Target: MDNDYWTHAQRKKGKYPEHTSHGGKWLVFVGSHNLSRIWNKIKIAVEKGKLGSLAKTSRAEHQSSSNGVICVYTYDWKDRQDVQRIREELRKLGIIRKISYKTDEDTERGIYRANSSEKISKYYE

Starting binder: SEARREAIRRMAREVADSSLARGASKNQVARALMQLYDRLARASGGSGEEAEEALEIIFDIIEILLRRQ

Computed backbone of the complex, before any changes:
């Protein structure tokens, strides 16, 4: 059991670089009726080494009745090739619509800055 | 819009603060924040850019709140 709120998928095959201070995540928004199915595809892809080392979503008992989000982590946004590779793997899983990529820093800034006009996400692809 | 994002952050802070003041656990605070999201999503029709904007903001707050879990 991952913890009381989150469920995680962890890489089981191959190696992936260690998460740096420049880490980030792709945010996959999914309707509640599709969340379990899409999460399972992402979980399998993480475990098989197709993505990064980690993805997470909220446990079923904490999920919204309308929408959910799955975080698919990347180790360092300066490795743009890896961020893009992971985005393309997500497209192969059927996640075709544009999604946001946020750095760990962008997430922290969003909590502490009010009335900001700066971009909320680093990529939207 | 910026005004909408600020309003959502204000509402989320109020929910979190009042929940913590009543002795709620971090998981209970996160659940209260998701209830706020559900209300906002219903007000905006349940999907679309406005619902996703609200979910993004509220999910970030929950992620930070629970970082040590």
């Amino acid at each position: 059991m991952d913890n009381d709120y989150w469920t995680h998928a962890q890489r089981k095959k191959g190696k992936y670089p260690e998460h740096t201070s420049h880490g980030g995540k792709w945010l996959v928004f999914v309707g509640s009726h599709n969340l379990s199915r899409i999460w399972n595809k992402i979980k399998i892809a993480v475990e098989k080494g197709k993505l990064g080392s980690l993805a997470k979503t909220s446990r079923a008992e904490h999920q919204s009745s309308s929408n959910g989000v799955i975080c698919v982590y990347t180790y360092d946004w300066k490795d743009r090739q890896d961020v893009q590779r992971i985005r393309e793997e997500l497209r192969k899983l059927g996640i075709i619509r544009k999604i946001s990529y946020k750095t760990d820093e962008d997430t922290e800034r969003g909590i502490y800055r009010a009335n900001s006009s700066e971009k909320i996400s680093k990529y939207y692809e | 819009s910026e005004a909408r994002r600020e309003a959502i952050r204000r509402m989320a802070r109020e929910v979190a603060d009042s929940s913590l003041a009543r002795g709620a656990s971090k998981n209970q605070v996160a659940r209260a924040l998701m209830q706020l999201y559900d209300r906002l999503a219903r007000a905006s029709g349940g999907s679309g850019e406005e619902a996703e904007e609200a979910l993004e903001i509220i999910f970030d707050i929950i992620e930070i709140l629970l970082r040590r879990q």

The target is a DUF1917 domain-containing protein from the Parcubacteria group, possibly one domain of a longer chain. The site spans strands bearing Trp6, Lys25, Leu27, Phe29, Lys56, Val69 and Lys102, a helix bearing Thr107 and Glu108, and loops around Tyr5, His62 and Ile120. The 69-residue binder has three helices and starts with most of its contacts on helix 3. Nothing here is measured in the lab: both structures and outcomes are computed. Each trial edits the incumbent, the best design so far, and is compared with it.

In trial 1, p.Leu55Lys/p.Glu56Arg is predicted to weaken binding. On helix 3, Lys55 keeps the packing on target Phe29 but loses target Asn67 and Gly68. Arg56 gives up glutamate's salt bridge to target Lys102 and its packing on Leu27 and Phe29, reaching Ser100 and Ile120 instead, and the pose shifts. Added positive charge near that lysine is a plausible cause.

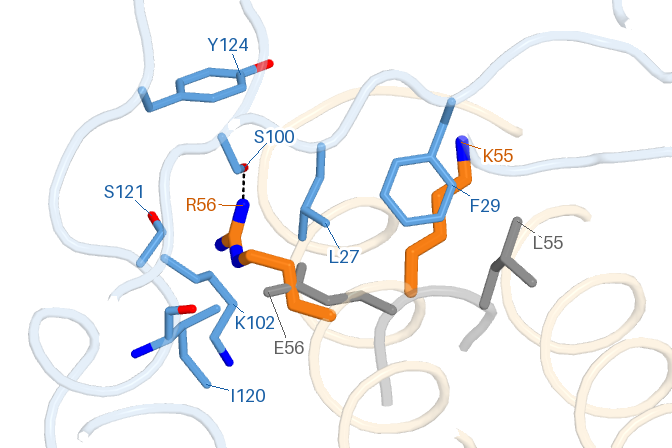
p.Leu55Lys/p.Glu56Arg near target Leu27, Phe29 and Lys102, with old side chains gray, new ones orange and target residues blue. In every panel, a dashed line is a polar contact in that particular model; the discussion ignores those that don't recur across predictions.

With p.Glu56Met/p.Glu63Pro in trial 2, predicted affinity falls sharply, and the model cannot place the binder reliably. The edits remove the salt bridges from Glu56 to target Lys102 and from Glu63 to target Lys25 and Lys56. Proline may also distort helix 3, although the two effects cannot be separated.

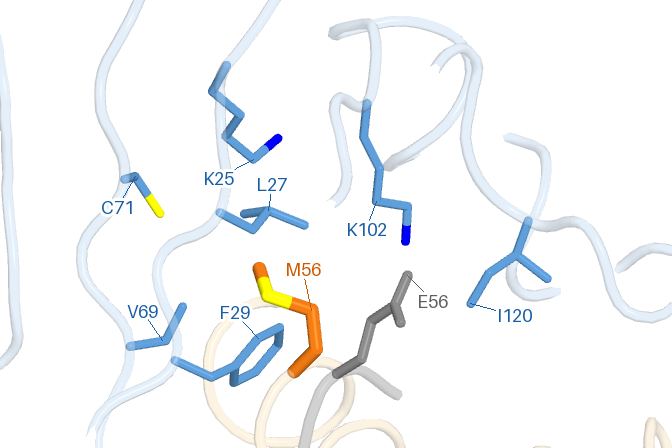
p.Glu56Met near target Leu27, Phe29 and Lys102.

Trial 3, p.Glu2Ala/p.Phe59Leu, is predicted to bind better and becomes the incumbent. Ala2 on helix 1 only grazes target Ser116, where glutamate lay against Ser116 and Ser117. Leu59 on helix 3 keeps target Trp6 and Val69 and exchanges Cys71 for Leu27. A smaller aliphatic side chain may fit this hydrophobic patch better, but either edit could be responsible.

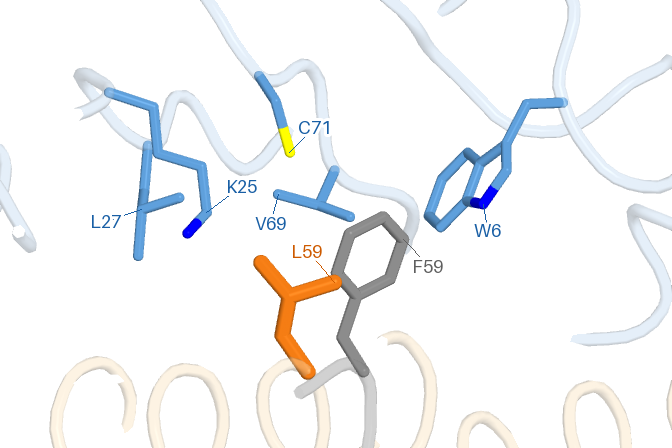
p.Phe59Leu near target Trp6, Leu27, Val69 and Cys71.

Trial 4, p.Tyr37Arg/p.Glu49Leu, is a much poorer predicted binder, with no dependable pose. In the incumbent, Tyr37 on helix 2 rests on target Phe29 and Asn67, while Glu49 on helix 3 just reaches target Tyr124. Arginine may be ill-suited to the space beside the phenylalanine ring.

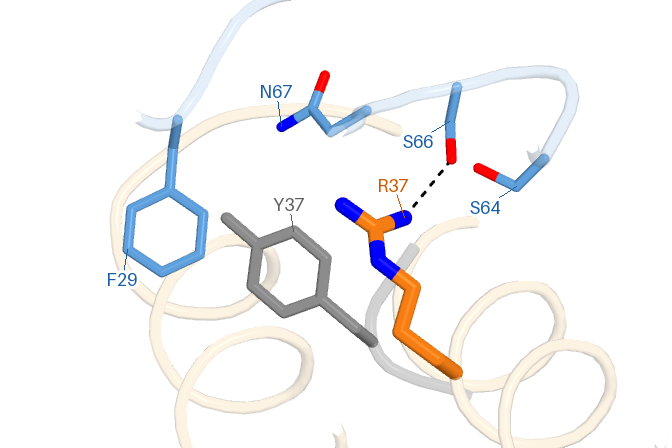
p.Tyr37Arg near target Phe29 and Asn67.

In trial 5, p.Leu66Pro/p.Arg67Leu greatly reduces predicted binding. The end of helix 3 loses both the packing of Leu66 on target Tyr5 and Trp6 and the salt bridge from Arg67 to target Glu108. Neither replacement holds a contact, and the binder moves. Proline probably disturbs the last helical turn as well.

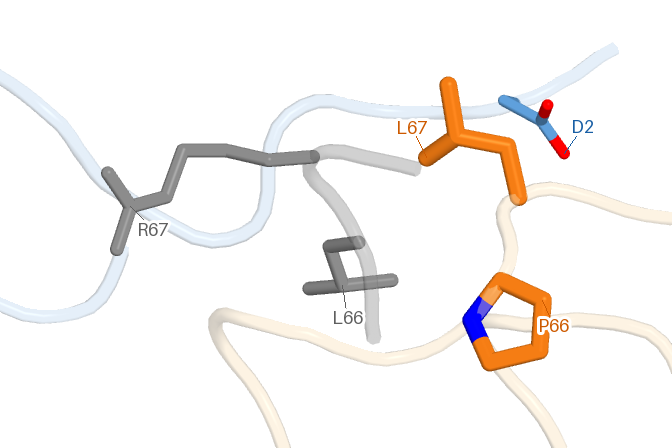
p.Leu66Pro/p.Arg67Leu near target Asp2, with the old binder laid onto the new pose.

Predicted affinity falls steeply with p.Leu66Ala/p.Gln69Leu in trial 6. Ala66 does not reach target Tyr5 or Trp6, terminal residue 69 loses its faint contact with target Met1 and Asp2, and the pose changes. Alanine favors helices, so this result suggests that the bulk of Leu66 matters, though the edit is not tested alone.

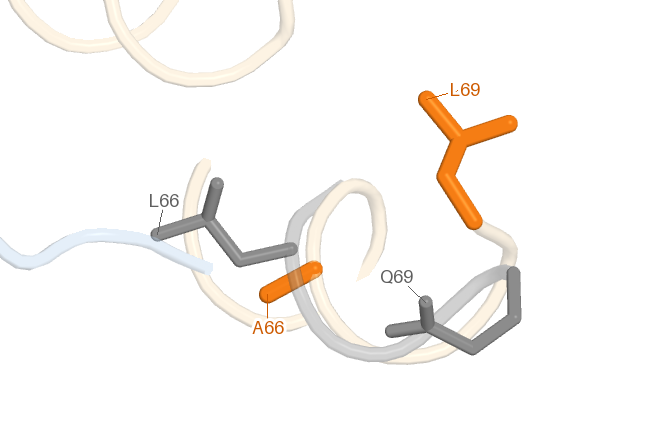
p.Leu66Ala/p.Gln69Leu, with the old binder laid onto the new pose and no target residue close enough to draw.

Trial 7, p.Met34Leu/p.Gln69Asn, is predicted to bind far worse and yields no reliable placement. Met34 on helix 2 only brushes target Tyr5, Ser65, Asn67 and Gly68, and Gln69 is similarly marginal. Such light contacts do not explain so large an effect.

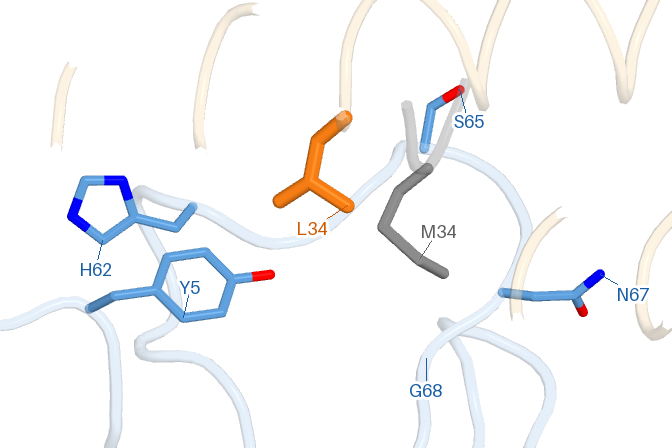
p.Met34Leu near target Tyr5, Ser65, Asn67 and Gly68.

In trial 8, p.Arg9Tyr/p.Glu56Ile improves predicted binding, and both edits are carried forward. Tyr9 on helix 1 loses arginine's hydrogen bond to the target Gly110 backbone and its packing on Ala114. Glu56 has by now no salt bridge to target Lys102; Ile56 drops its hydrogen bond to Ser100 but still packs on Lys102 and Ile120. A nonpolar side chain may better suit that isoleucine and the lysine's hydrocarbon stem.

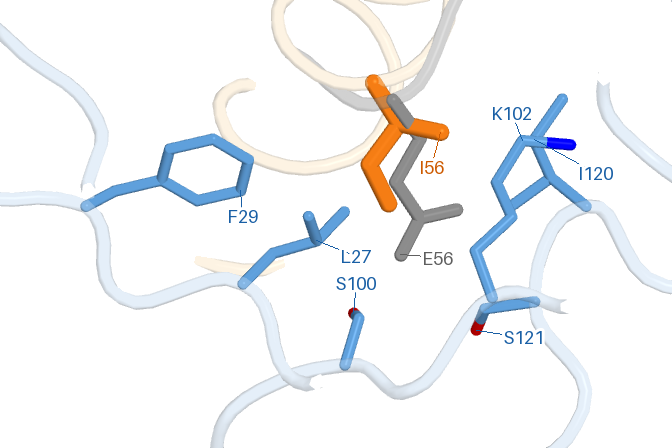
p.Glu56Ile near target Ser100, Lys102 and Ile120.

With p.Ala2Phe/p.Gln69Arg in trial 9, predicted binding is essentially unchanged, and the incumbent stays. Phe2 lies against target Ser116 and Ser117, while Arg69 finds no lasting partner. These small polar target residues probably offer an aromatic ring little.

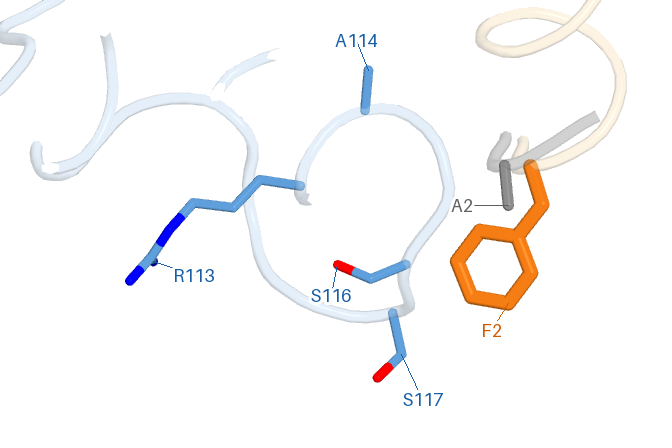
p.Ala2Phe near target Ala114, Ser116 and Ser117.

Trial 10, p.Glu6Arg/p.Asn27Asp, is predicted to weaken binding substantially. Arg6 on helix 1 picks up target Asn115, but the pose shifts. Asn27 on helix 2 packed on target Asp4, Tyr5 and His62, whereas Asp27 keeps only His62, and binder Arg31 loses its hold on that histidine. Repulsion from target Asp4 may contribute.

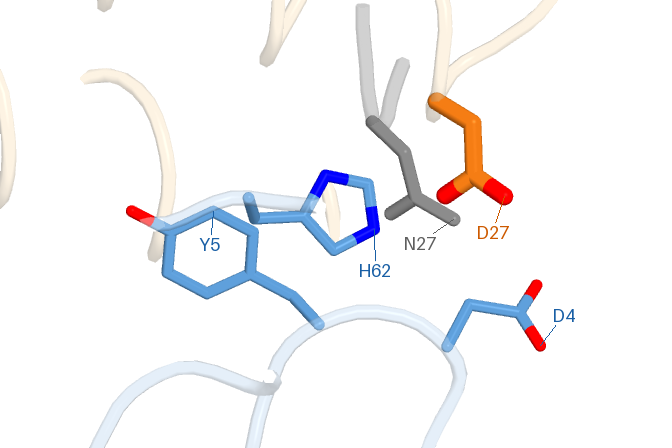
p.Asn27Asp near target Asp4, Tyr5 and His62.

Predicted affinity rises with p.Val29Thr/p.Leu55Gln in trial 11, giving a new incumbent. Position 29 on helix 2 has no stable target contact before or after, and Gln55 packs on target Phe29 as leucine did. The gains lie elsewhere: the binder's Glu49 backbone hydrogen-bonds to target Tyr124, Glu53 meets Ile120, and Ile56 meets Leu27. Helix 3 may settle differently, but the edited residues' own contacts do not account for the result.

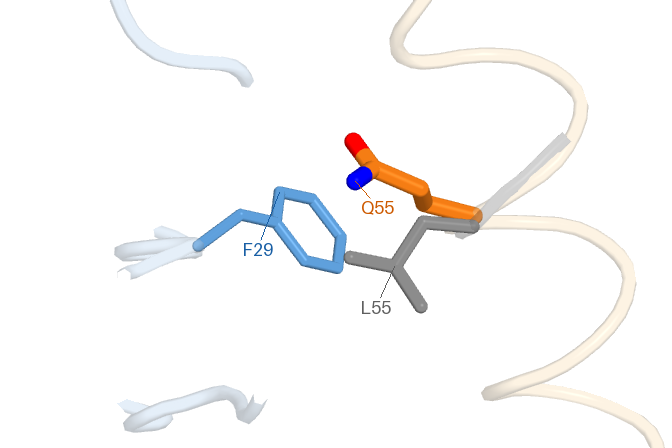
p.Leu55Gln beside target Phe29.

Trial 12, p.Ile61Phe/p.Ile64Val, leaves predicted affinity about level and is not kept. On helix 3, Ile61 had no steady partner and Ile64 only skimmed target Thr107. Both replacements pack on target Ile111, so extra hydrophobic contact at this edge appears to add little.

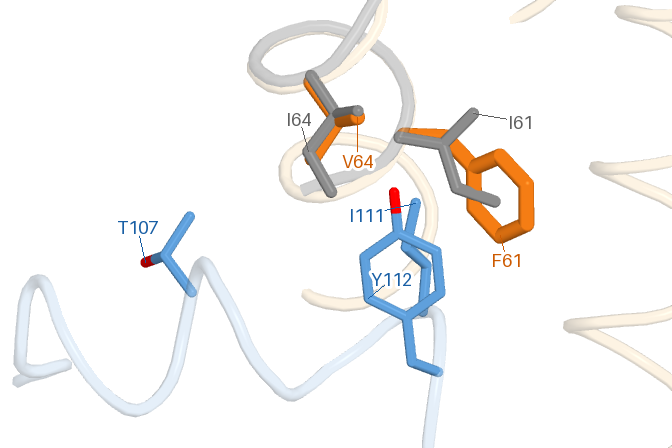
p.Ile61Phe/p.Ile64Val near target Thr107, Ile111 and Tyr112.

In trial 13, p.Tyr9Arg/p.Gly48Arg is predicted to bind worse. The restored Arg9 makes only glancing contact with target Gly110, Ser116 and Ile120. Arg48, replacing a loop glycine near target Tyr124, presses against the like-charged target Arg97. Binder Arg5, Asp38 and Glu49 each lose a hydrogen bond involving a backbone.

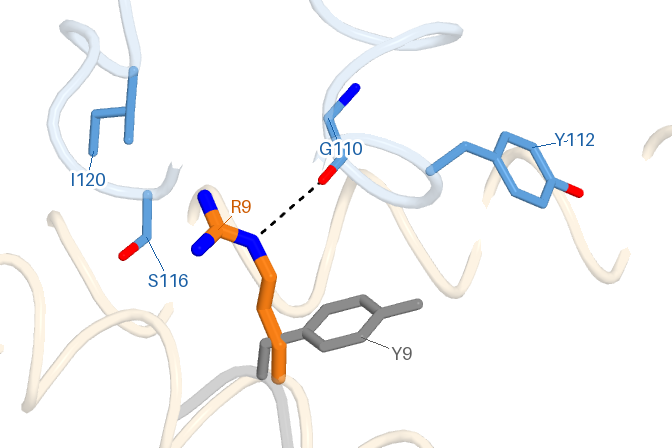
p.Tyr9Arg near target Gly110, Ser116 and Ile120.

Trial 14, p.Gln28Glu/p.Gly48Arg, makes no clear difference to predicted binding, and the incumbent stands. Position 28 on helix 2 remains off the interface. Arg48 again approaches target Arg97, and binder Glu49 again loses its hydrogen bond to target Tyr124. Arg48 thus seems tolerable, which points tentatively to Arg9 as the liability in trial 13.

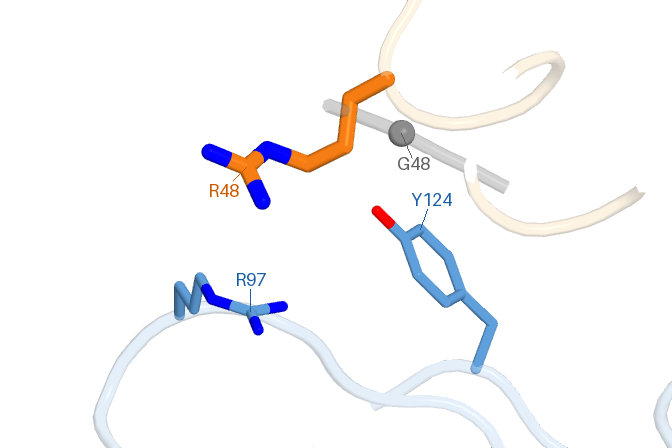
p.Gly48Arg near target Arg97 and Tyr124.

With p.Tyr37Arg/p.Ile64Leu in trial 15, predicted binding is reduced. Arg37 hydrogen-bonds to the target Asn67 backbone but loses tyrosine's packing on Phe29 and its bond to the Gly68 backbone. Leu64 loses a slight contact with target Thr107. Binder Asp38 also loses contacts along target Ser65 to Asn67, so arginine may unsettle its neighbor's grip on this loop.

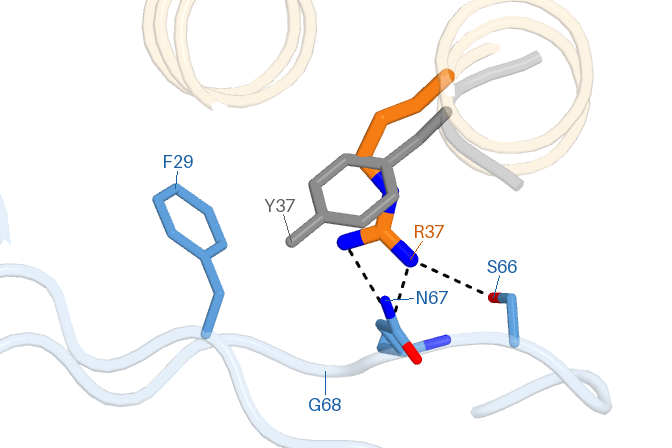
p.Tyr37Arg near target Phe29, Ser66, Asn67 and Gly68.

Trial 16, p.Asn27Asp/p.Ile56Asp, is a far poorer predicted binder. Asp27 keeps target Tyr5 and His62 and hydrogen-bonds to the Asp4 backbone, but sits close to that residue's negative charge. Asp56 retains target Lys102 and Ile120 yet loses Leu27 and Phe29, and forms no salt bridge. Charge repulsion and lost hydrophobic packing could both contribute.

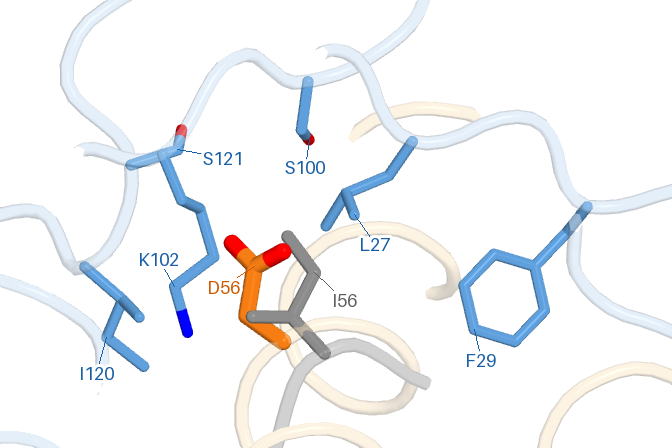
p.Ile56Asp near target Leu27, Phe29, Lys102 and Ile120.

In trial 17, p.Tyr37Ala/p.Ile61Phe is predicted to bind about as well as the incumbent and is not adopted. Ala37 gives up target Phe29, Asn67 and Gly68, while Phe61 makes no persistent contact. Binder Met34 and Asp38 gain packing on target Gly68 and Asn67, respectively, perhaps compensating. The earlier losses with Arg37 therefore more likely reflect arginine or its partner edits than a need for tyrosine.

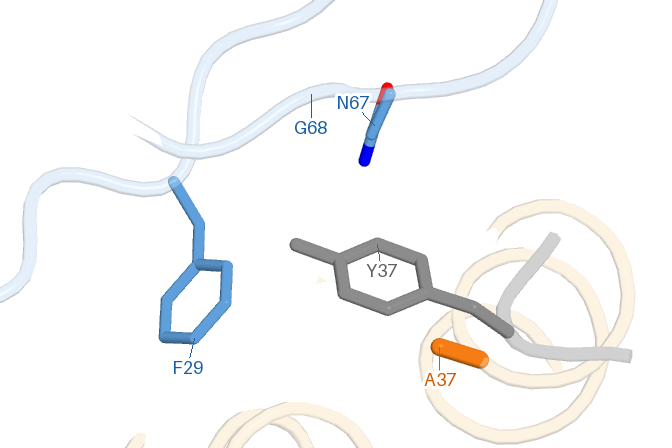
p.Tyr37Ala near target Phe29, Asn67 and Gly68.

The best design is that of trial 11, carrying p.Glu2Ala/p.Arg9Tyr/p.Val29Thr/p.Leu55Gln/p.Glu56Ile/p.Phe59Leu. It is predicted to bind far better than the start, with a confidently modelled interface.

Final binder: SAARREAIYRMAREVADSSLARGASKNQTARALMQLYDRLARASGGSGEEAEEAQIIILDIIEILLRRQ

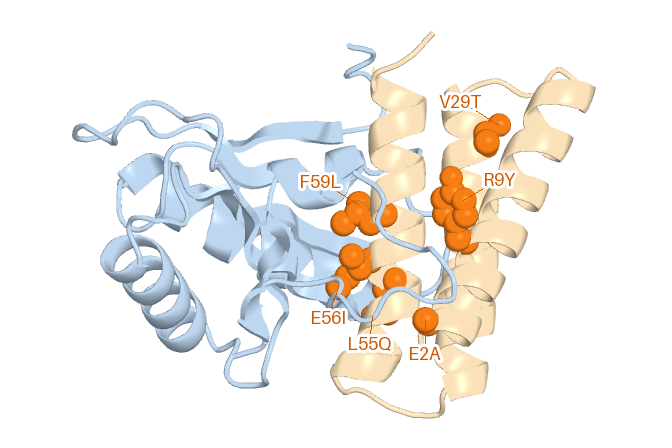
The final complex, with the target pale blue, the binder pale orange and side chains that differ from the start shown as orange spheres.

For this target, the predictions favor an aliphatic face on binder helix 3: Ile56 against target Leu27, Phe29, Lys102 and Ile120, Leu59 against Trp6, Leu27 and Val69, and Leu66 against Tyr5 and Trp6. Complementary charges border it, with binder Asp60 pairing with target Lys102, Glu63 with Lys25 and Lys56, and Arg67 with Glu108. On helix 2, the favored design has a neutral Asn27 beside target Tyr5 and His62, Arg31 on His62, and Asp38 hydrogen-bonding to Ser66 and Asn67. Position 55 accepts glutamine against target Phe29, while added contact at positions 2, 61 and 64 brings no evident predicted gain.

The predictions disfavor proline in helix 3, a shortened side chain at 66, aspartate at 27, arginine at 37, and arginine or aspartate at 56, and they give some reason to retain Met34. Because every trial pairs two edits, each single-position preference remains an inference.